# Substitutions in an antibody Fv directed at small, acid-soluble spore protein I

The antibody Fv covers a largely helical surface of small, acid-soluble spore protein I from Thermoanaerobacterium. Nonpolar side chains form the middle of this surface, with charged and polar residues around them.

Target sequence: MDIRRIVLDNLKNRSKDEIKGFIQDAVDTKEENAIPGLGIIFEAAWEKMNDAEKNNMMDYVMRGIS

Starting design: VH: QVQLVQSGAEVKKPGASVKVSCKAFGYNFSVYIMHWVRQAPGQGLEWVGWINLENGETNYAQKFQGRVTMTRDTSISTAYMELSRLRSDDTAVYYCARELLFLPVPGIWGQGTMVTVSS VL: DIQMTQSPSSVSASVGDRVTIACRASESIYDYLNWYQQRPGKAPQLLIYAADILQSGVPSRFSGSGSGTDFTLTINSLQPEDFATYYCQQDYGNPWTFGGGTKLEIK

HC and LC mark the binder's heavy and light chains, each numbered sequentially, and residues without a prefix belong to the target. At the start, CDR-H3 lies across the nonpolar middle, CDR-H1 and CDR-H2 meet the stretch from Arg14 to Asp25, and the light chain covers the target's N-terminal end. All structures and outcomes here come from computed predictions, not from measurements.

## 1. HC valine 31 to glycine

Changing HC valine 31 to glycine in CDR-H1 leaves predicted binding about the same. Valine rests against Glu18, Gly21 and Phe22, whereas glycine only grazes the target. Some packing on Arg14 and Arg5 also goes, while LC Tyr32 gains a hydrogen bond to Arg5. The valine contacts appear dispensable, and the starting design remains the current lead.

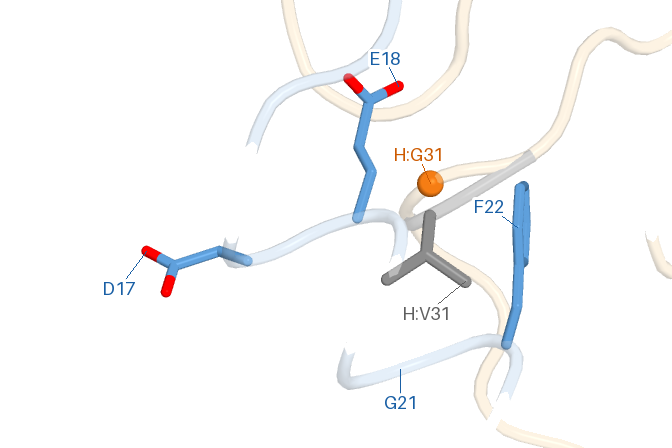
HC valine 31 to glycine near Asp17, Glu18, Gly21 and Phe22, with the old residue gray, the new one orange and target residues blue. Only one of the repeated predictions is pictured each time, with dashes for its possible hydrogen bonds; the text counts only contacts that most of the models share.

## 2. HC leucine 103 to asparagine and LC tyrosine 32 to tryptophan

The mutant combining HC leucine 103 to asparagine with LC tyrosine 32 to tryptophan is predicted to bind more weakly. In the current lead, the leucine covers Ile3, Ile6 and Val7, and the tyrosine touches Ile6 and hydrogen-bonds to Asp9. The mutant cannot be placed reliably. Either a polar amide on a nonpolar patch or loss of the tyrosine hydroxyl could be responsible.

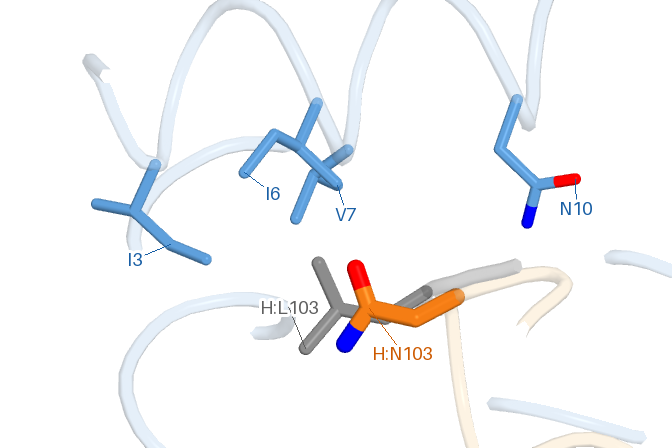
HC leucine 103 to asparagine, with Ile3, Ile6, Val7 and Asn10.

## 3. HC leucine 101 and phenylalanine 102 to glutamate

With HC leucine 101 and HC phenylalanine 102 both changed to glutamate, the Fv is predicted to bind more weakly. The original CDR-H3 pair covers Phe22, Ala34 and their neighbors, with the ring reaching Leu11, Leu38 and Ile41. No dependable model of the new complex emerges, but burying two adjacent negative charges here is probably costly.

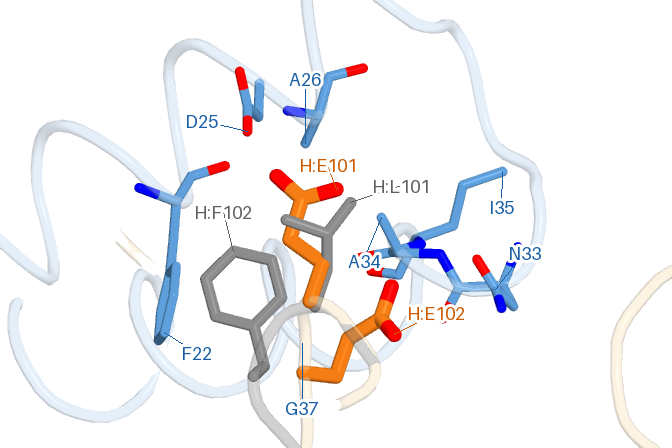
HC leucine 101 and phenylalanine 102 to glutamate, overlaid on the current lead's pose near Phe22, Asp25, Ala26 and Ala34.

## 4. HC isoleucine 33 to tryptophan and leucine 101 to phenylalanine

Pairing HC isoleucine 33 to tryptophan with HC leucine 101 to phenylalanine weakens predicted binding. The isoleucine lies against Arg14, and the leucine sits beside Phe22 and Ala26. Both replacements are larger and may crowd the interface, although the mutant's geometry is uncertain and neither can be blamed alone.

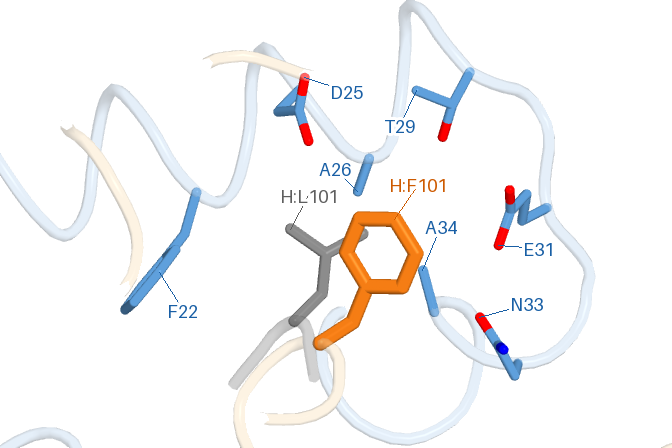
HC leucine 101 to phenylalanine, with Phe22, Asp25, Ala26, Glu31 and Ala34.

## 5. HC isoleucine 33 to aspartate

HC isoleucine 33 to aspartate makes little difference to predicted binding. Packing against Arg14 becomes a salt bridge, but the new carboxylate also lies near Glu18, so attraction and repulsion may cancel. The CDR-H3 contacts shift a little as well.

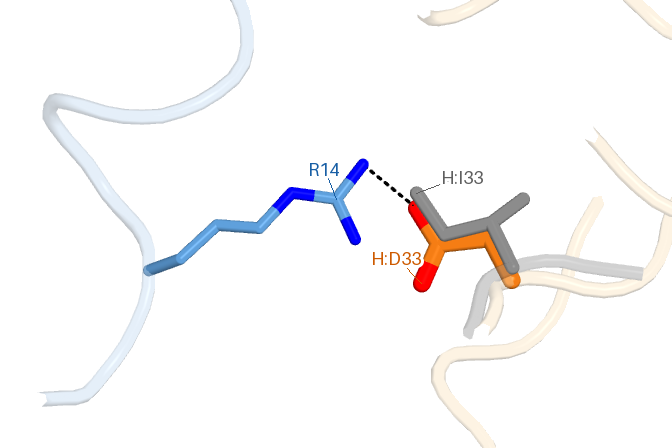
HC isoleucine 33 to aspartate beside Arg14.

## 6. HC leucine 101 to phenylalanine and phenylalanine 102 to alanine

The mutant carrying HC leucine 101 to phenylalanine and HC phenylalanine 102 to alanine is predicted to bind about as tightly as the current lead. HC Phe101 takes over most of the old ring's contacts, including Ile23, Gly37, Leu38 and Ile41. HC Ala102 still touches Leu11 and keeps the backbone hydrogen bond to Asn10. This nonpolar pocket apparently accepts a phenyl ring from either position.

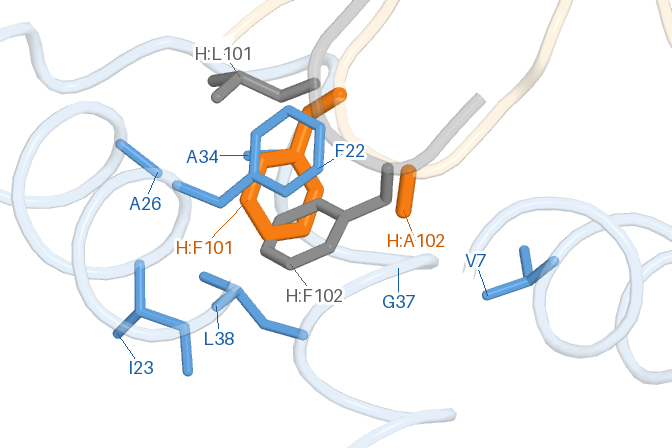
HC leucine 101 to phenylalanine and phenylalanine 102 to alanine, with Phe22, Ile23, Ala34, Gly37 and Leu38.

## 7. HC leucine 101 to glycine

With HC leucine 101 changed to glycine, the Fv is predicted to bind more tightly. Side-chain contacts with Phe22, Asp25, Ala26, Glu31 and Ala34 give way to a backbone hydrogen bond to Asn10. Removing the leucine may relieve crowding beside HC Phe102 and let the loop settle against the target. This mutant becomes the current lead.

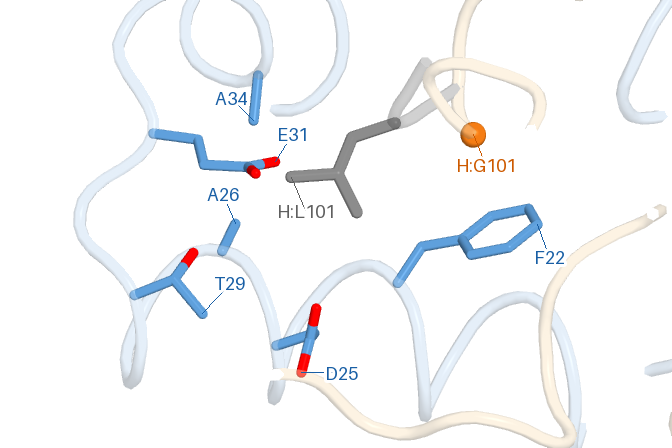
HC leucine 101 to glycine, with Phe22, Asp25, Ala26, Glu31 and Ala34.

## 8. LC aspartate 31 to phenylalanine

LC aspartate 31 to phenylalanine, in CDR-L1, leaves predicted binding essentially unchanged. The ring keeps contact with Met1 but loses a salt bridge to Arg5 and a hydrogen bond to the Asp2 backbone. These polar links may contribute little overall because water competes for them.

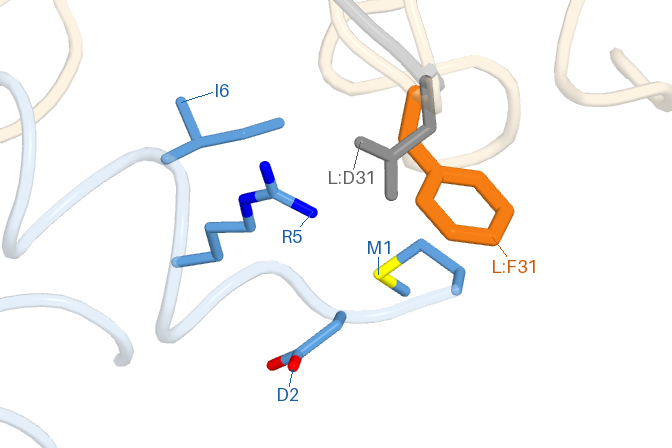
LC aspartate 31 to phenylalanine, with Met1, Asp2, Arg5 and Ile6.

## 9. LC isoleucine 53 to leucine

Changing LC isoleucine 53 to leucine in CDR-L2 has no clear effect on predicted binding. Leucine stays against Ile3 and gives up Met1. The substitution preserves size and nonpolar character, and the lost contact with the end of the target chain seems minor.

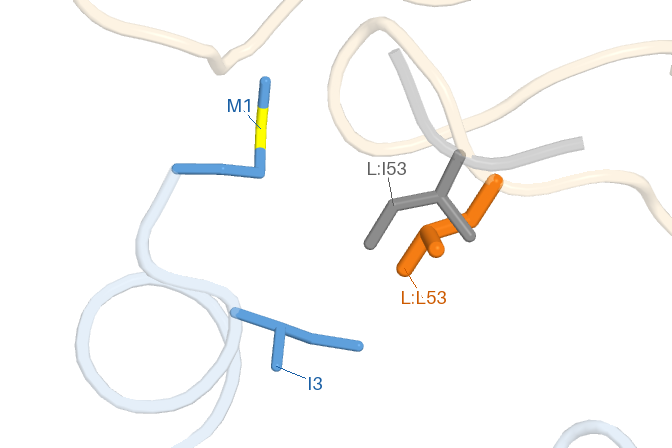
LC isoleucine 53 to leucine beside Met1 and Ile3.

## 10. HC arginine 98 to histidine and phenylalanine 102 to methionine

Together, HC arginine 98 to histidine and HC phenylalanine 102 to methionine give a mutant predicted to bind far more weakly. In the current lead, the arginine forms a salt bridge with Glu31 and the phenylalanine fills the pocket. The new contacts cannot be assigned with confidence. Histidine is shorter and mostly neutral, and methionine lacks a rigid, flat ring, so either could contribute.

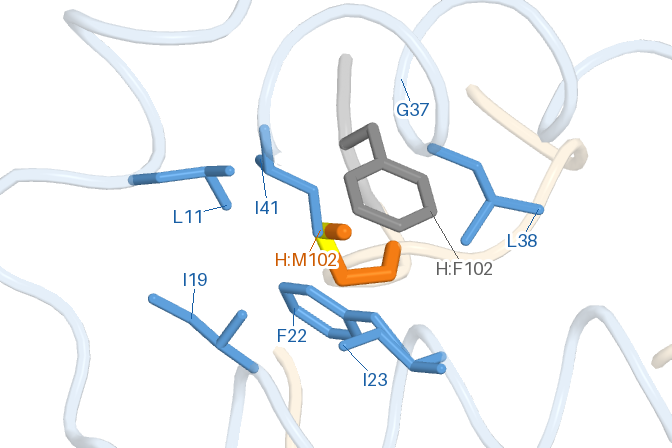
HC phenylalanine 102 to methionine, overlaid on the current lead's pose among Leu11, Phe22, Ile23, Leu38 and Ile41.

## 11. HC isoleucine 33 to tyrosine and glycine 101 to valine

HC isoleucine 33 to tyrosine with HC glycine 101 to valine roughly matches the current lead in predicted binding. Tyrosine keeps the contact with Arg14, while valine trades the Asn10 hydrogen bond for packing against Phe22 and Ala34. Elsewhere, HC Asn52 loses its bond to Glu18 and LC Tyr32 gains contact with Arg5. A compact side chain at HC position 101 thus seems acceptable, at least in this pairing.

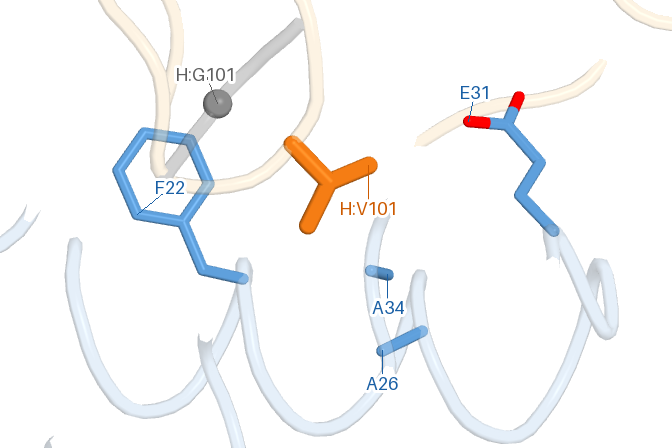
HC glycine 101 to valine, with Phe22, Ala26, Glu31 and Ala34.

## 12. HC leucine 103 to methionine

After the substitution of HC leucine 103 to methionine, predicted binding holds steady. Methionine retains Ile6 but not Ile3 or Val7, and LC Asp31 loses its hydrogen bond to the Asp2 backbone. Nonpolar character may matter more here than an exact fit.

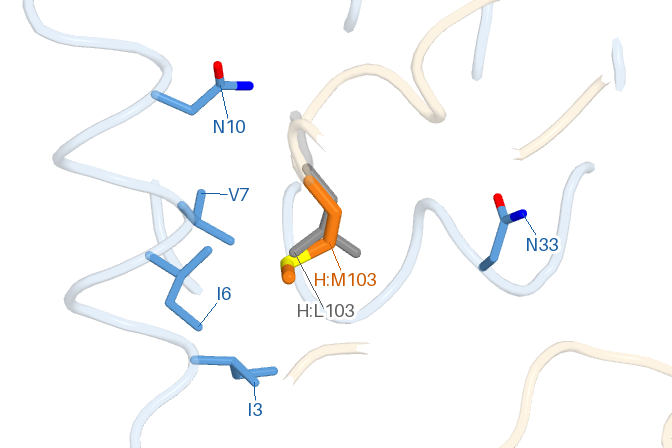
HC leucine 103 to methionine, with Ile3, Ile6, Val7, Asn10 and Asn33.

## 13. HC arginine 98 to serine

The HC arginine 98 to serine mutant is predicted to bind more weakly. Its placement on the target is uncertain, but a short, neutral serine cannot reproduce the salt bridge to Glu31. This single substitution shows that the arginine matters in the current lead, perhaps through its charge or by supporting the base of CDR-H3.

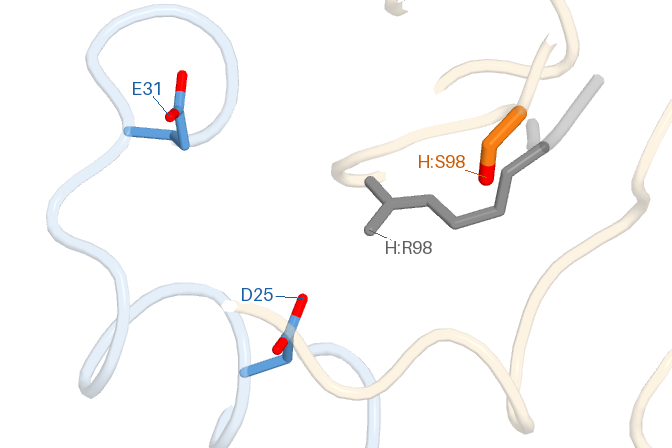
HC arginine 98 to serine, with Asp25 and Glu31.

## 14. HC arginine 98 to proline and leucine 103 to histidine

When HC arginine 98 to proline accompanies HC leucine 103 to histidine, the Fv is predicted to bind far more weakly. The side chains that pair with Glu31 and cover Ile3, Ile6 and Val7 are both replaced, and no reliable arrangement is found. Proline may distort the base of the loop, and histidine may be too polar for the patch, but their effects cannot be separated.

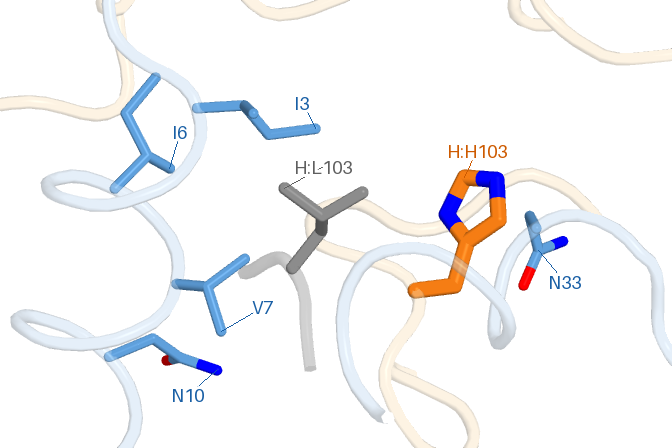
HC leucine 103 to histidine, overlaid on the current lead's pose near Ile3, Ile6, Val7, Asn10 and Asn33.

## 15. LC aspartate 31 to proline and serine 56 to threonine

LC aspartate 31 to proline plus LC serine 56 to threonine leaves predicted binding much as it is. Proline replaces the aspartate's polar links with packing against Asp2 and Ile6, and threonine, like serine, only brushes the target. LC Tyr30 exchanges packing on Arg5 for a backbone hydrogen bond, while LC Asp52 loses contact with Met1. This edge seems able to rearrange at little cost.

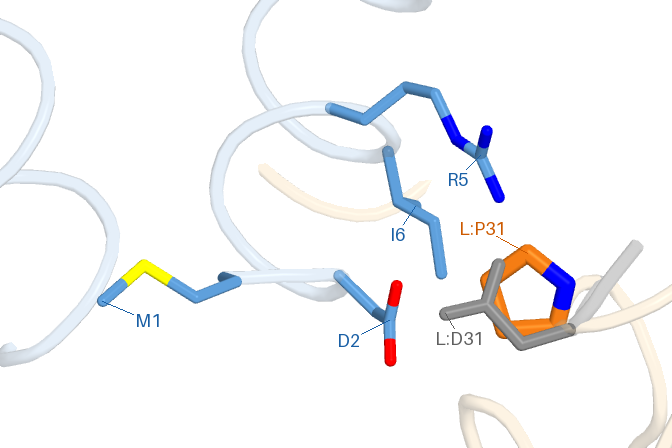
LC aspartate 31 to proline, with Met1, Asp2, Arg5 and Ile6.

## 16. HC phenylalanine 102 to tyrosine

HC phenylalanine 102 to tyrosine yields a mutant predicted to bind more weakly. The phenyl ring sits among Val7, Leu11, Phe22, Ala34, Gly37, Leu38 and Ile41. The tyrosine's position is unresolved, but its added hydroxyl would probably lack room or a hydrogen-bond partner in such a pocket.

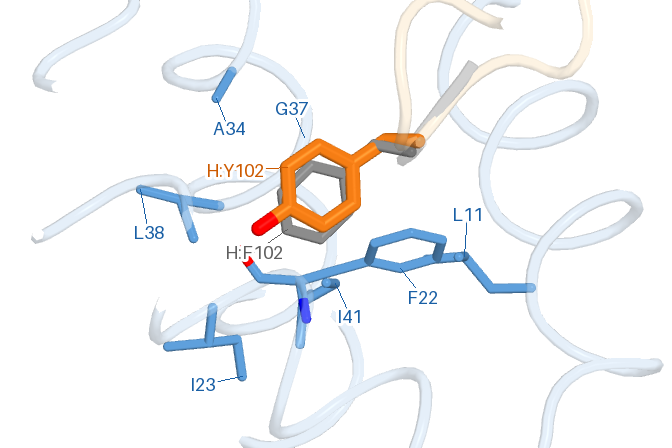
HC phenylalanine 102 to tyrosine among Leu11, Phe22, Ile23, Ala34, Gly37, Leu38 and Ile41.

## 17. HC glycine 26 to leucine and valine 105 to threonine

The mutant with HC glycine 26 to leucine in CDR-H1 and HC valine 105 to threonine in CDR-H3 is predicted to bind more tightly. Of the old pair, only the glycine grazes the target, at Thr29, and neither new residue touches it consistently, so direct contacts do not explain the gain. Elsewhere, HC Asn28 adds a hydrogen bond to Asp25 and LC Tyr49 meets Asn33, which may reflect adjusted loops. Both substitutions enter the current lead, with their separate contributions unknown.

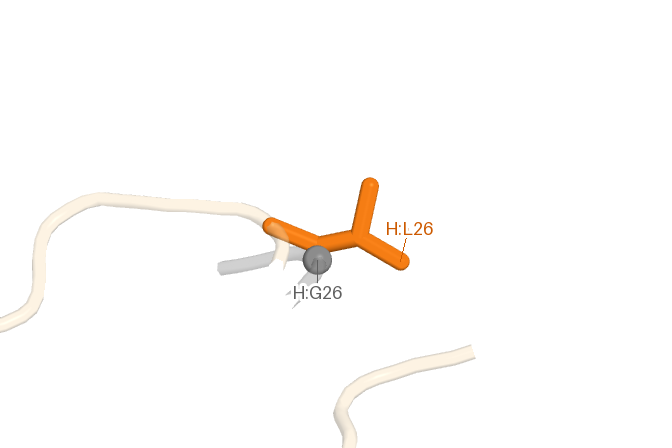
HC glycine 26 to leucine, with no target residue near enough to be drawn.

## 18. HC asparagine 52 to arginine

With HC asparagine 52 changed to arginine in CDR-H2, the Fv is predicted to bind more tightly. A hydrogen bond to Glu18 becomes a salt bridge, and the longer side chain also hydrogen-bonds to the Asn13 backbone. These gains appear to outweigh the nearby positive charge of Arg14 and a lost contact between HC Leu100 and Asn33. The substitution is carried forward.

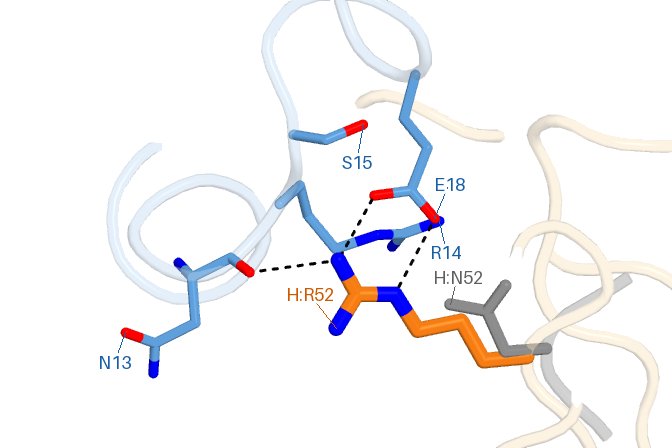
HC asparagine 52 to arginine, with Asn13, Arg14, Ser15 and Glu18.

## The resulting design and the target's preferences

Mutant 18 is the best overall. It differs from the start by HC glycine 26 to leucine, HC asparagine 52 to arginine, HC leucine 101 to glycine and HC valine 105 to threonine. It is predicted to bind far more tightly than the starting design, and its interface is modelled with moderate confidence.

Final design: VH: QVQLVQSGAEVKKPGASVKVSCKAFLYNFSVYIMHWVRQAPGQGLEWVGWIRLENGETNYAQKFQGRVTMTRDTSISTAYMELSRLRSDDTAVYYCARELGFLPTPGIWGQGTMVTVSS VL: DIQMTQSPSSVSASVGDRVTIACRASESIYDYLNWYQQRPGKAPQLLIYAADILQSGVPSRFSGSGSGTDFTLTINSLQPEDFATYYCQQDYGNPWTFGGGTKLEIK

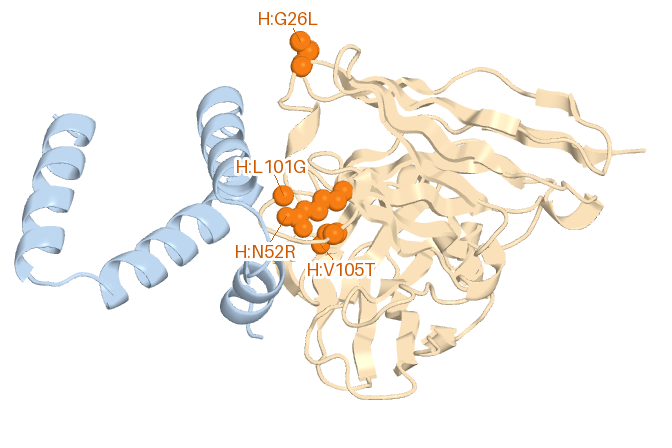
The final complex, with the target pale blue, the binder pale orange and side chains that differ from the start as orange spheres.

The predictions favor a phenyl ring in the pocket lined by Leu11, Phe22, Leu38 and Ile41. HC Phe102 supplies it, although HC Phe101 can stand in when followed by alanine. Beside HC Phe102, a small residue is preferred at HC position 101, where glycine adds a backbone hydrogen bond to Asn10. HC position 103 suits a nonpolar side chain, leucine or methionine, against Ile6.

Around this core, the predictions favor arginine at HC position 52, facing Glu18. They also favor keeping HC Arg98, although its salt bridge to Glu31 is not among the final contacts. HC Leu26 and HC Thr105 are favored as a pair, probably for indirect reasons, while HC position 31 and LC positions 31, 53 and 56 tolerate the substitutions tried.

The clearest changes to avoid are adding a hydroxyl to the pocket ring and replacing HC Arg98. The double mutants also argue, less specifically, against negative charges in the nonpolar middle, polar residues at HC position 103, and large rings at HC positions 33 and 101 together.